Mutating a Minibinder Against a BrnT Family Toxin

A phenylalanine on a strand of the target, a BrnT family toxin from the Microgenomates group, meets two binder helices at once, offering both a packing surface and a backbone hydrogen bond. The binder is a helical protein of 77 residues. Nothing here comes from an experiment: structures and effects on binding alike are a model's predictions.

Target sequence: MKFKDLAGFDWNKANKQKNLVKHKVYYKECEEVFFNKPLIFFQDEKHSLKEKRYGVFGQTNNKRLLTIIFTIRNNKVRAISARDQNKKERKQYEQN

Starting binder: QELSPEEERALYRATQELKVNFFSLISAMVKSGSKESLRRATKLINAMFDALAEGDVEAVEEANKEMREAAEEMLAQ

Folding the sequences together gives this model.
């Protein structure tokens, strides 16, 4: 049974398309990250002075390593940005 | 390794509860906003994946209990 079958994500056309165009990340890859070990949550302090934003380091089913910035809207995860992990993030993530 | 039909049904129900508790814990972690809540949620969610891999109904039920309790404590702060 797969967690992604539970509708716990808040998508609209704009944020699906933004991550695909800018970072070549499909929205389904963002969902996969939340259901693969390991998941590492962090607070995104440099982009959240007015609104608290949170991030997660994780991996897709195909082992693509992503950093996702998200917020909670109506008890659902709303991905704000999703991109490949940079070198520092990958080093930290792979040590877990 | 072999589950009775009753154990299989219990595992299915407990796994359905994990979906709810997973998102509830993430929501509570965000509302709490503390680094301790982030570390605790990270730990519990990764332990949840271990419980699922075992396929043991008691392990999944314990993961559910721990996630619910953590979410409630985070929201009470």

Each candidate is compared with the parent sequence, the best design so far. All mutations are in the binder.

Problem. In helix 1, Lys19 rests against target Phe3 and Leu6, while Lys31 grazes target Asn75. What do Lys19Glu and Lys31Arg do together?

Solution. The candidate is inferior by the score and is dropped. Glu19 keeps target Phe3 but loses Leu6, and Arg31 finds no lasting partner. The shorter glutamate may cover less nonpolar surface, though neither mutation is isolated.

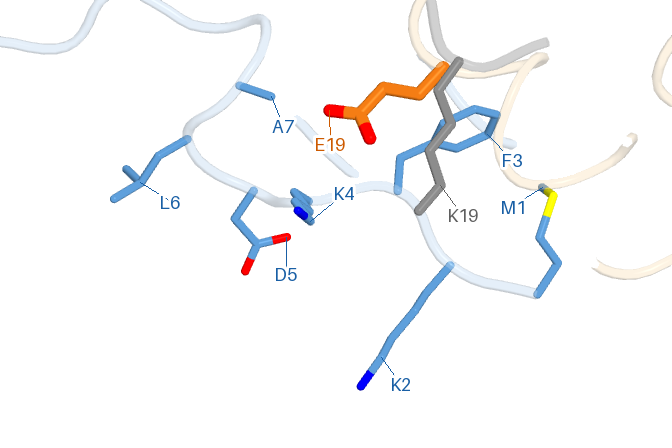
Lys19Glu, with the old side chain gray, the new one orange, and target residues including Phe3 and Leu6 blue. These views use one predicted model apiece and draw its polar contacts as dashes; the description keeps to bonds found in a majority of the models.

Problem. Binder Leu18 brushes target Phe3, and Asp50 in helix 2 forms a salt bridge with target Lys37. How do Leu18Val and Asp50Lys fare?

Solution. By the score, the pair is far inferior. Neither new residue holds a target contact. The likely cost is trading a salt bridge for a positive charge near another lysine.

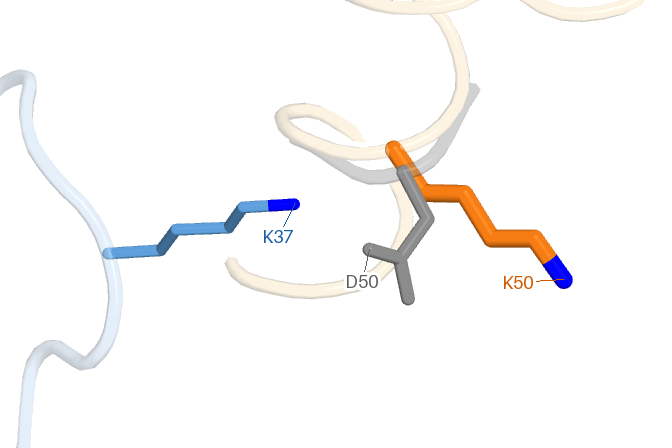
Asp50Lys beside target Lys37.

Problem. Lys31Arg returns at the edge of target Asn75, now with Gly55Gln at a loop position outside the interface. What follows?

Solution. The score is about level, so the parent sequence stays. Neither new side chain engages the target. This suggests that Lys19Glu was the liability in the earlier pairing.

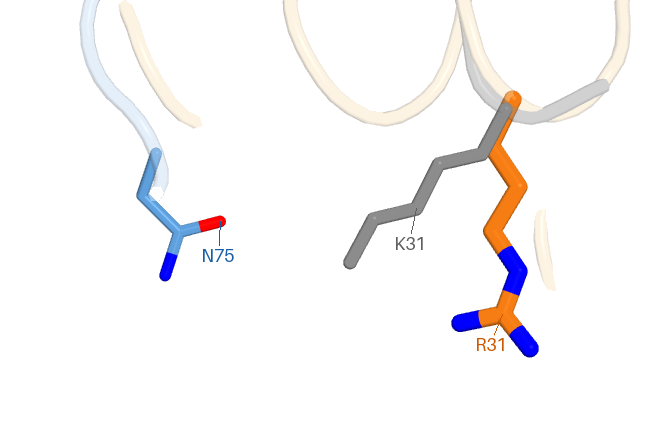
Lys31Arg near target Asn75.

Problem. In helix 1, Gln16 touches target Met1, and Phe23 nestles among target Gly8, Phe9, Phe35 and Val77. What comes of Gln16Tyr with Phe23Gly?

Solution. This candidate scores as inferior. Tyr16 still meets target Met1, but Gly23 loses all four partners. Removing the ring probably leaves a hydrophobic hollow unfilled.

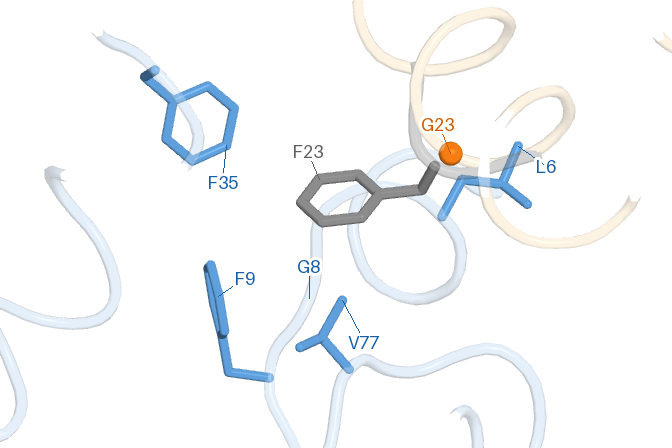
Phe23Gly among target Gly8, Phe9, Phe35 and Val77.

Problem. Leu18 in helix 1 only skims target Phe3. How does Leu18Asn perform alone?

Solution. It roughly ties with the parent sequence and is not kept. Asn18 makes no persistent contact. The leucine appears dispensable, which strengthens the case against Asp50Lys.

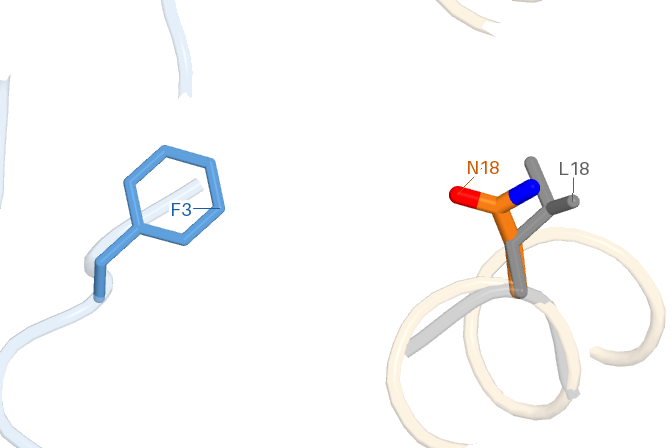
Leu18Asn near target Phe3.

Problem. Ser27 in helix 1 lightly touches target Ile72 and Asn75, and binder Gly55 has no target partner. What is the effect of Ser27Arg with Gly55Arg?

Solution. The result is superior by the score, and both mutations enter the parent sequence. Arg27 lies along target Ile72 and Asn75 and hydrogen bonds to the Asn75 backbone, while Arg55 stays free. The longer reach at 27 may help, but the credit cannot be divided.

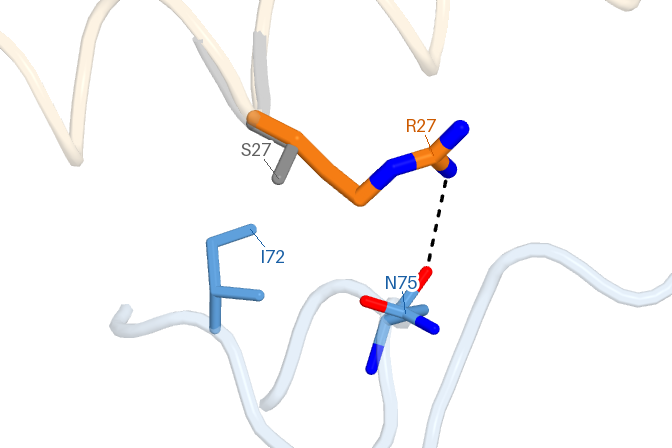
Ser27Arg with target Ile72 and Asn75.

Problem. Leu38 in helix 2 now sits against target Phe41, Phe42, Gln43 and Tyr54. Does Leu38Ile matter?

Solution. Isoleucine is superior by the score and is carried forward. It touches the same residues, so the contacts do not explain the gain. Branching nearer the backbone may fit this strand surface more closely.

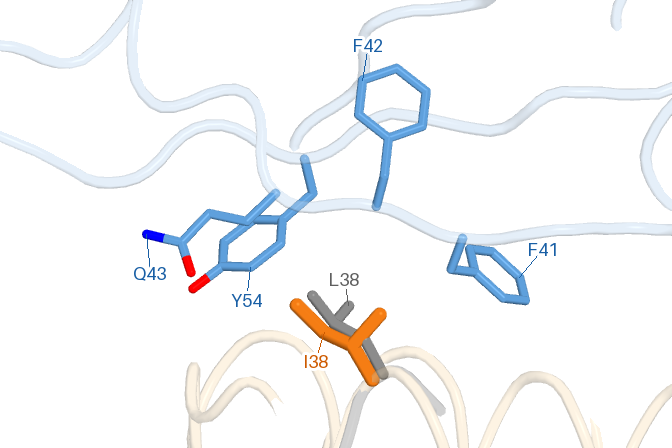
Leu38Ile with target Phe41, Phe42, Gln43 and Tyr54.

Problem. Phe22 in helix 1 contacts target Phe34, Phe35 and Leu39, and Ile45 in helix 2 leans on target Phe41. How do Phe22Tyr and Ile45Thr compare?

Solution. The score rates the pair superior, and both are kept. Tyr22 gives up target Leu39 but retains both phenylalanines and hydrogen bonds to the Phe34 backbone. Thr45 takes over target Leu39, and binder Ala41 now meets target Phe41, while Lys19 leaves target Leu6. The added hydrogen bond, the repacking around a smaller residue, or both could be responsible.

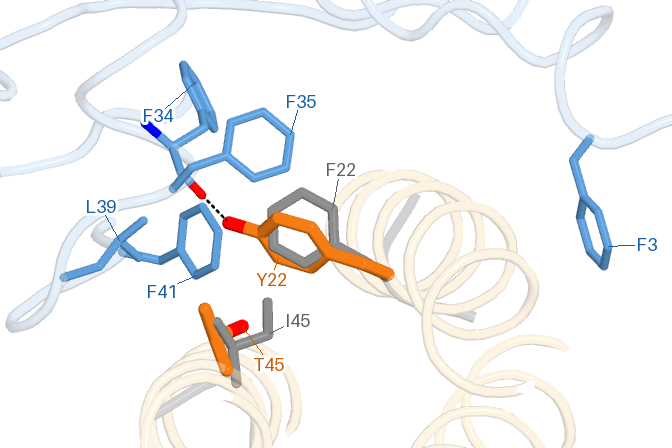
Phe22Tyr and Ile45Thr with target Phe34, Phe35, Leu39 and Phe41.

Problem. Binder Gln16 currently rests on target Phe3, and Arg27 engages target Ile72 and Asn75. What happens with Gln16Glu and Arg27Ala?

Solution. The score hardly moves, and the parent sequence stands. Glu16 disengages and Ala27 only grazes its neighbors, while binder Ile26 gains target Val77. Either the arginine's hydrogen bond matters little or the other changes offset its loss.

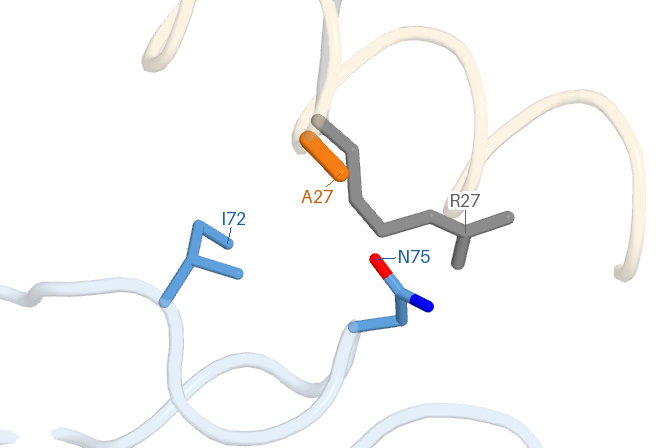
Arg27Ala with target Ile72 and Asn75.

Problem. Binder Tyr22 lies against target Phe34 and Phe35 and bonds to the Phe34 backbone. What does Tyr22Thr do?

Solution. Threonine proves inferior by the score. It keeps only target Phe35. Although it too carries a hydroxyl, it is presumably too short to reach the backbone or replace the ring's packing.

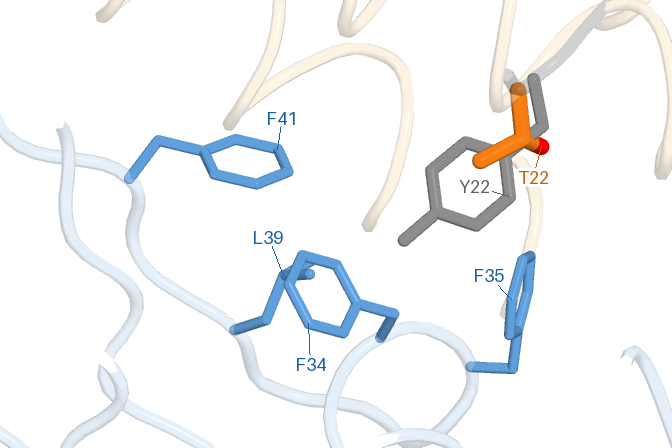
Tyr22Thr with target Phe34, Phe35, Leu39 and Phe41.

Problem. Met29 in helix 1 touches target Phe41. Where does Met29Leu land?

Solution. It is about even by the score and is not adopted. Leu29 meets the same ring, with some rearrangement of nearby contacts, so either nonpolar side chain seems adequate.

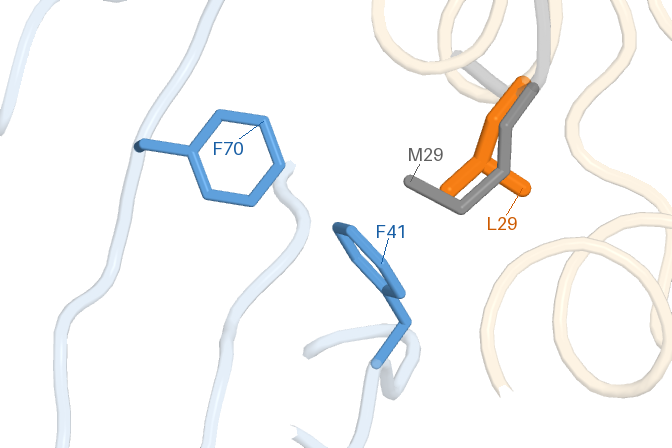
Met29Leu near target Phe41 and Phe70.

Problem. Binder Glu72, in helix 3, has no regular contact with the target. What does the charge reversal Glu72Arg bring?

Solution. The score is essentially unchanged, and glutamate stays. Arg72 also lacks a partner, probably lying too far away for its charge to count.

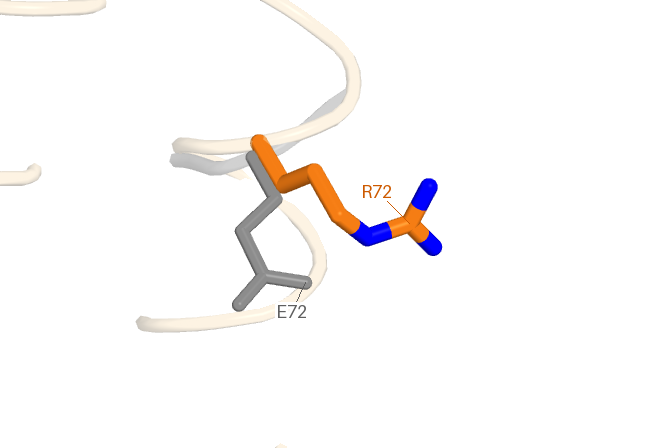
Glu72Arg, with no target residue close enough to draw.

Problem. Binder Tyr22 engages target Phe34 and Phe35, while Phe49 in helix 2 spans target Phe35, Asn36, Lys37 and Leu39. How do Tyr22Trp and Phe49Leu fare?

Solution. The combination is far inferior by the score. Trp22 touches target Ala7 and Phe34 without the hydrogen bond, and Leu49 keeps only target Phe35 and Lys37. Binder Ile26 and Arg27 lose contacts too. Enlarging one residue while shrinking the other may unseat helix 1, though their shares are unknown.

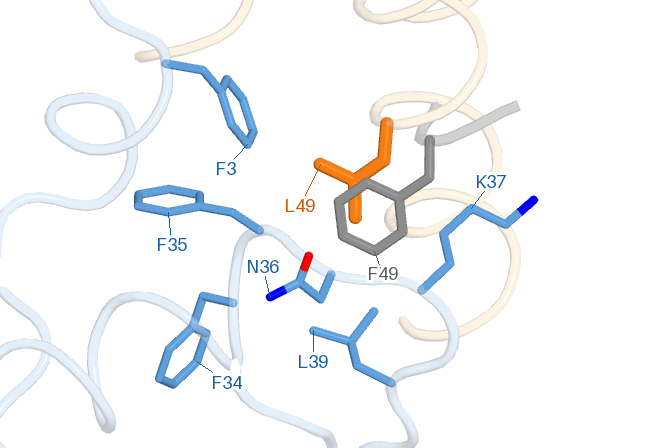
Phe49Leu with target Phe35, Asn36, Lys37 and Leu39.

Problem. Binder Ile38 covers target Phe41 through Gln43 and Tyr54, and Phe49 adjoins target Phe35 and the following loop. What about Ile38Met with Phe49Tyr?

Solution. The score places this candidate as far inferior. Met38 loses target Gln43. Tyr49 bonds to the target's Phe34 backbone and keeps Phe35, but leaves Asn36, Lys37 and Leu39. Satisfying the hydroxyl may draw the ring off the loop, and flexible methionine may add a cost.

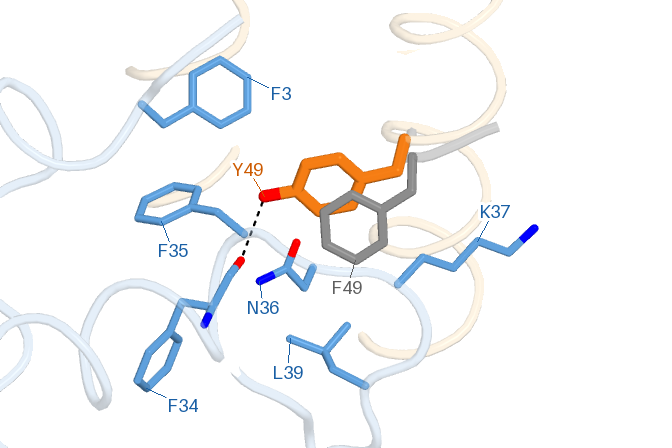
Phe49Tyr with target Phe3, Phe34 through Lys37, and Leu39.

Problem. Glu17 in helix 1 scarcely reaches target Phe3. What if Glu17Trp accompanies Phe49Tyr, again replacing the ring beside the target loop?

Solution. The outcome is inferior by the score. Trp17 settles on target Phe3, and Tyr49 repeats its backbone bond, keeping target Phe35 and Lys37 but not Asn36 or Leu39. Every replacement of Phe49 sheds those two contacts, a plausible common cause, although none is tested alone.

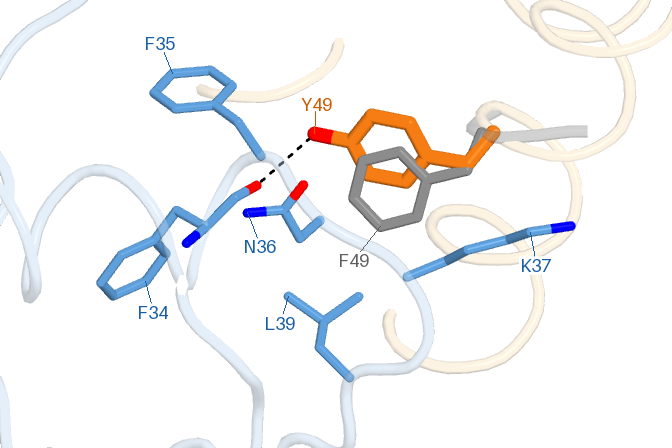
Phe49Tyr with target Phe34 through Lys37 and Leu39.

Problem. Binder Phe23 contacts target Gly8, Phe9, Phe35 and Val77, while Asn46 in helix 2 touches target Lys37 and bonds to the Leu39 backbone. What results from Phe23Tyr and Asn46Asp?

Solution. Together they are far inferior by the score. Tyr23 gains a hydrogen bond to the target's Ala7 backbone but loses Val77. Asp46 loses its backbone bond and only brushes target Lys37. Aspartate lacks asparagine's hydrogen bond donor, and the hydroxyl may displace the ring at 23, so either could contribute.

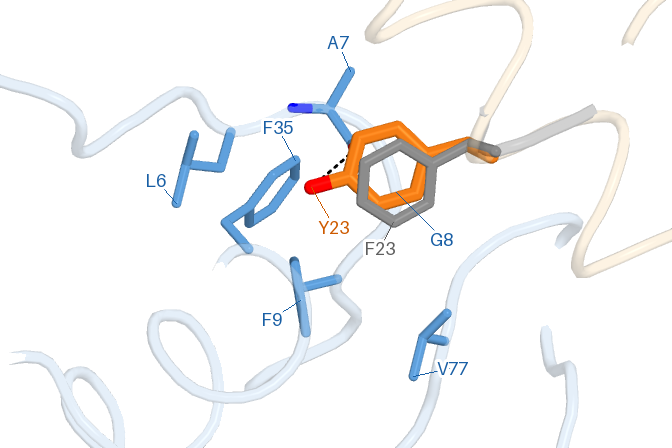
Phe23Tyr with target Ala7, Gly8, Phe9, Phe35 and Val77.

The best design carries Phe22Tyr, Ser27Arg, Leu38Ile, Ile45Thr and Gly55Arg. It is far superior to the start by the score, and its interface is predicted with confidence.

Final binder: QELSPEEERALYRATQELKVNYFSLIRAMVKSGSKESIRRATKLTNAMFDALAERDVEAVEEANKEMREAAEEMLAQ

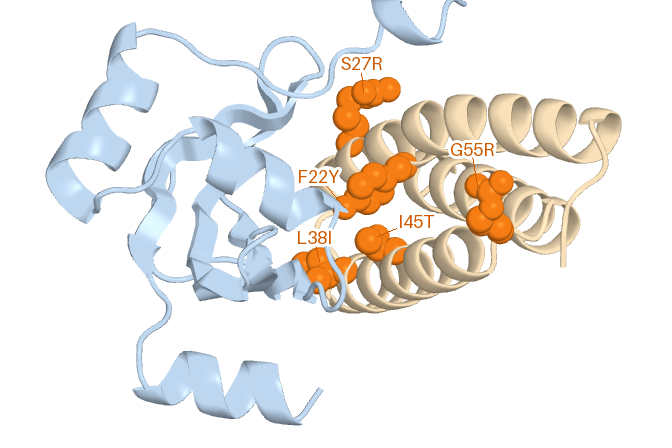
The final complex, with the target pale blue, the binder pale orange, and side chains that differ from the start as orange spheres.

The predictions favor a binder with three rings around target Phe35: tyrosine at 22, reaching the target's Phe34 backbone, and phenylalanines at 23 and 49. Around target Phe41 they favor nonpolar packing from binder Ile26, Ile38 and either methionine or leucine at 29, with Thr45 beside target Leu39. The favored design also keeps its polar anchors, with binder Thr42 and Asn46 bonding to the target backbone and Asp50 pairing with target Lys37.

Binder positions 18, 31, 55 and 72 appear tolerant, and arginine at 27 may be optional. The predictions disfavor shortening 22 to threonine. On the weaker evidence of paired mutations, they also disfavor glutamate at 19, tryptophan at 22, methionine at 38, aspartate at 46, lysine at 50, and replacing either phenylalanine, even when the replacement adds a hydrogen bond.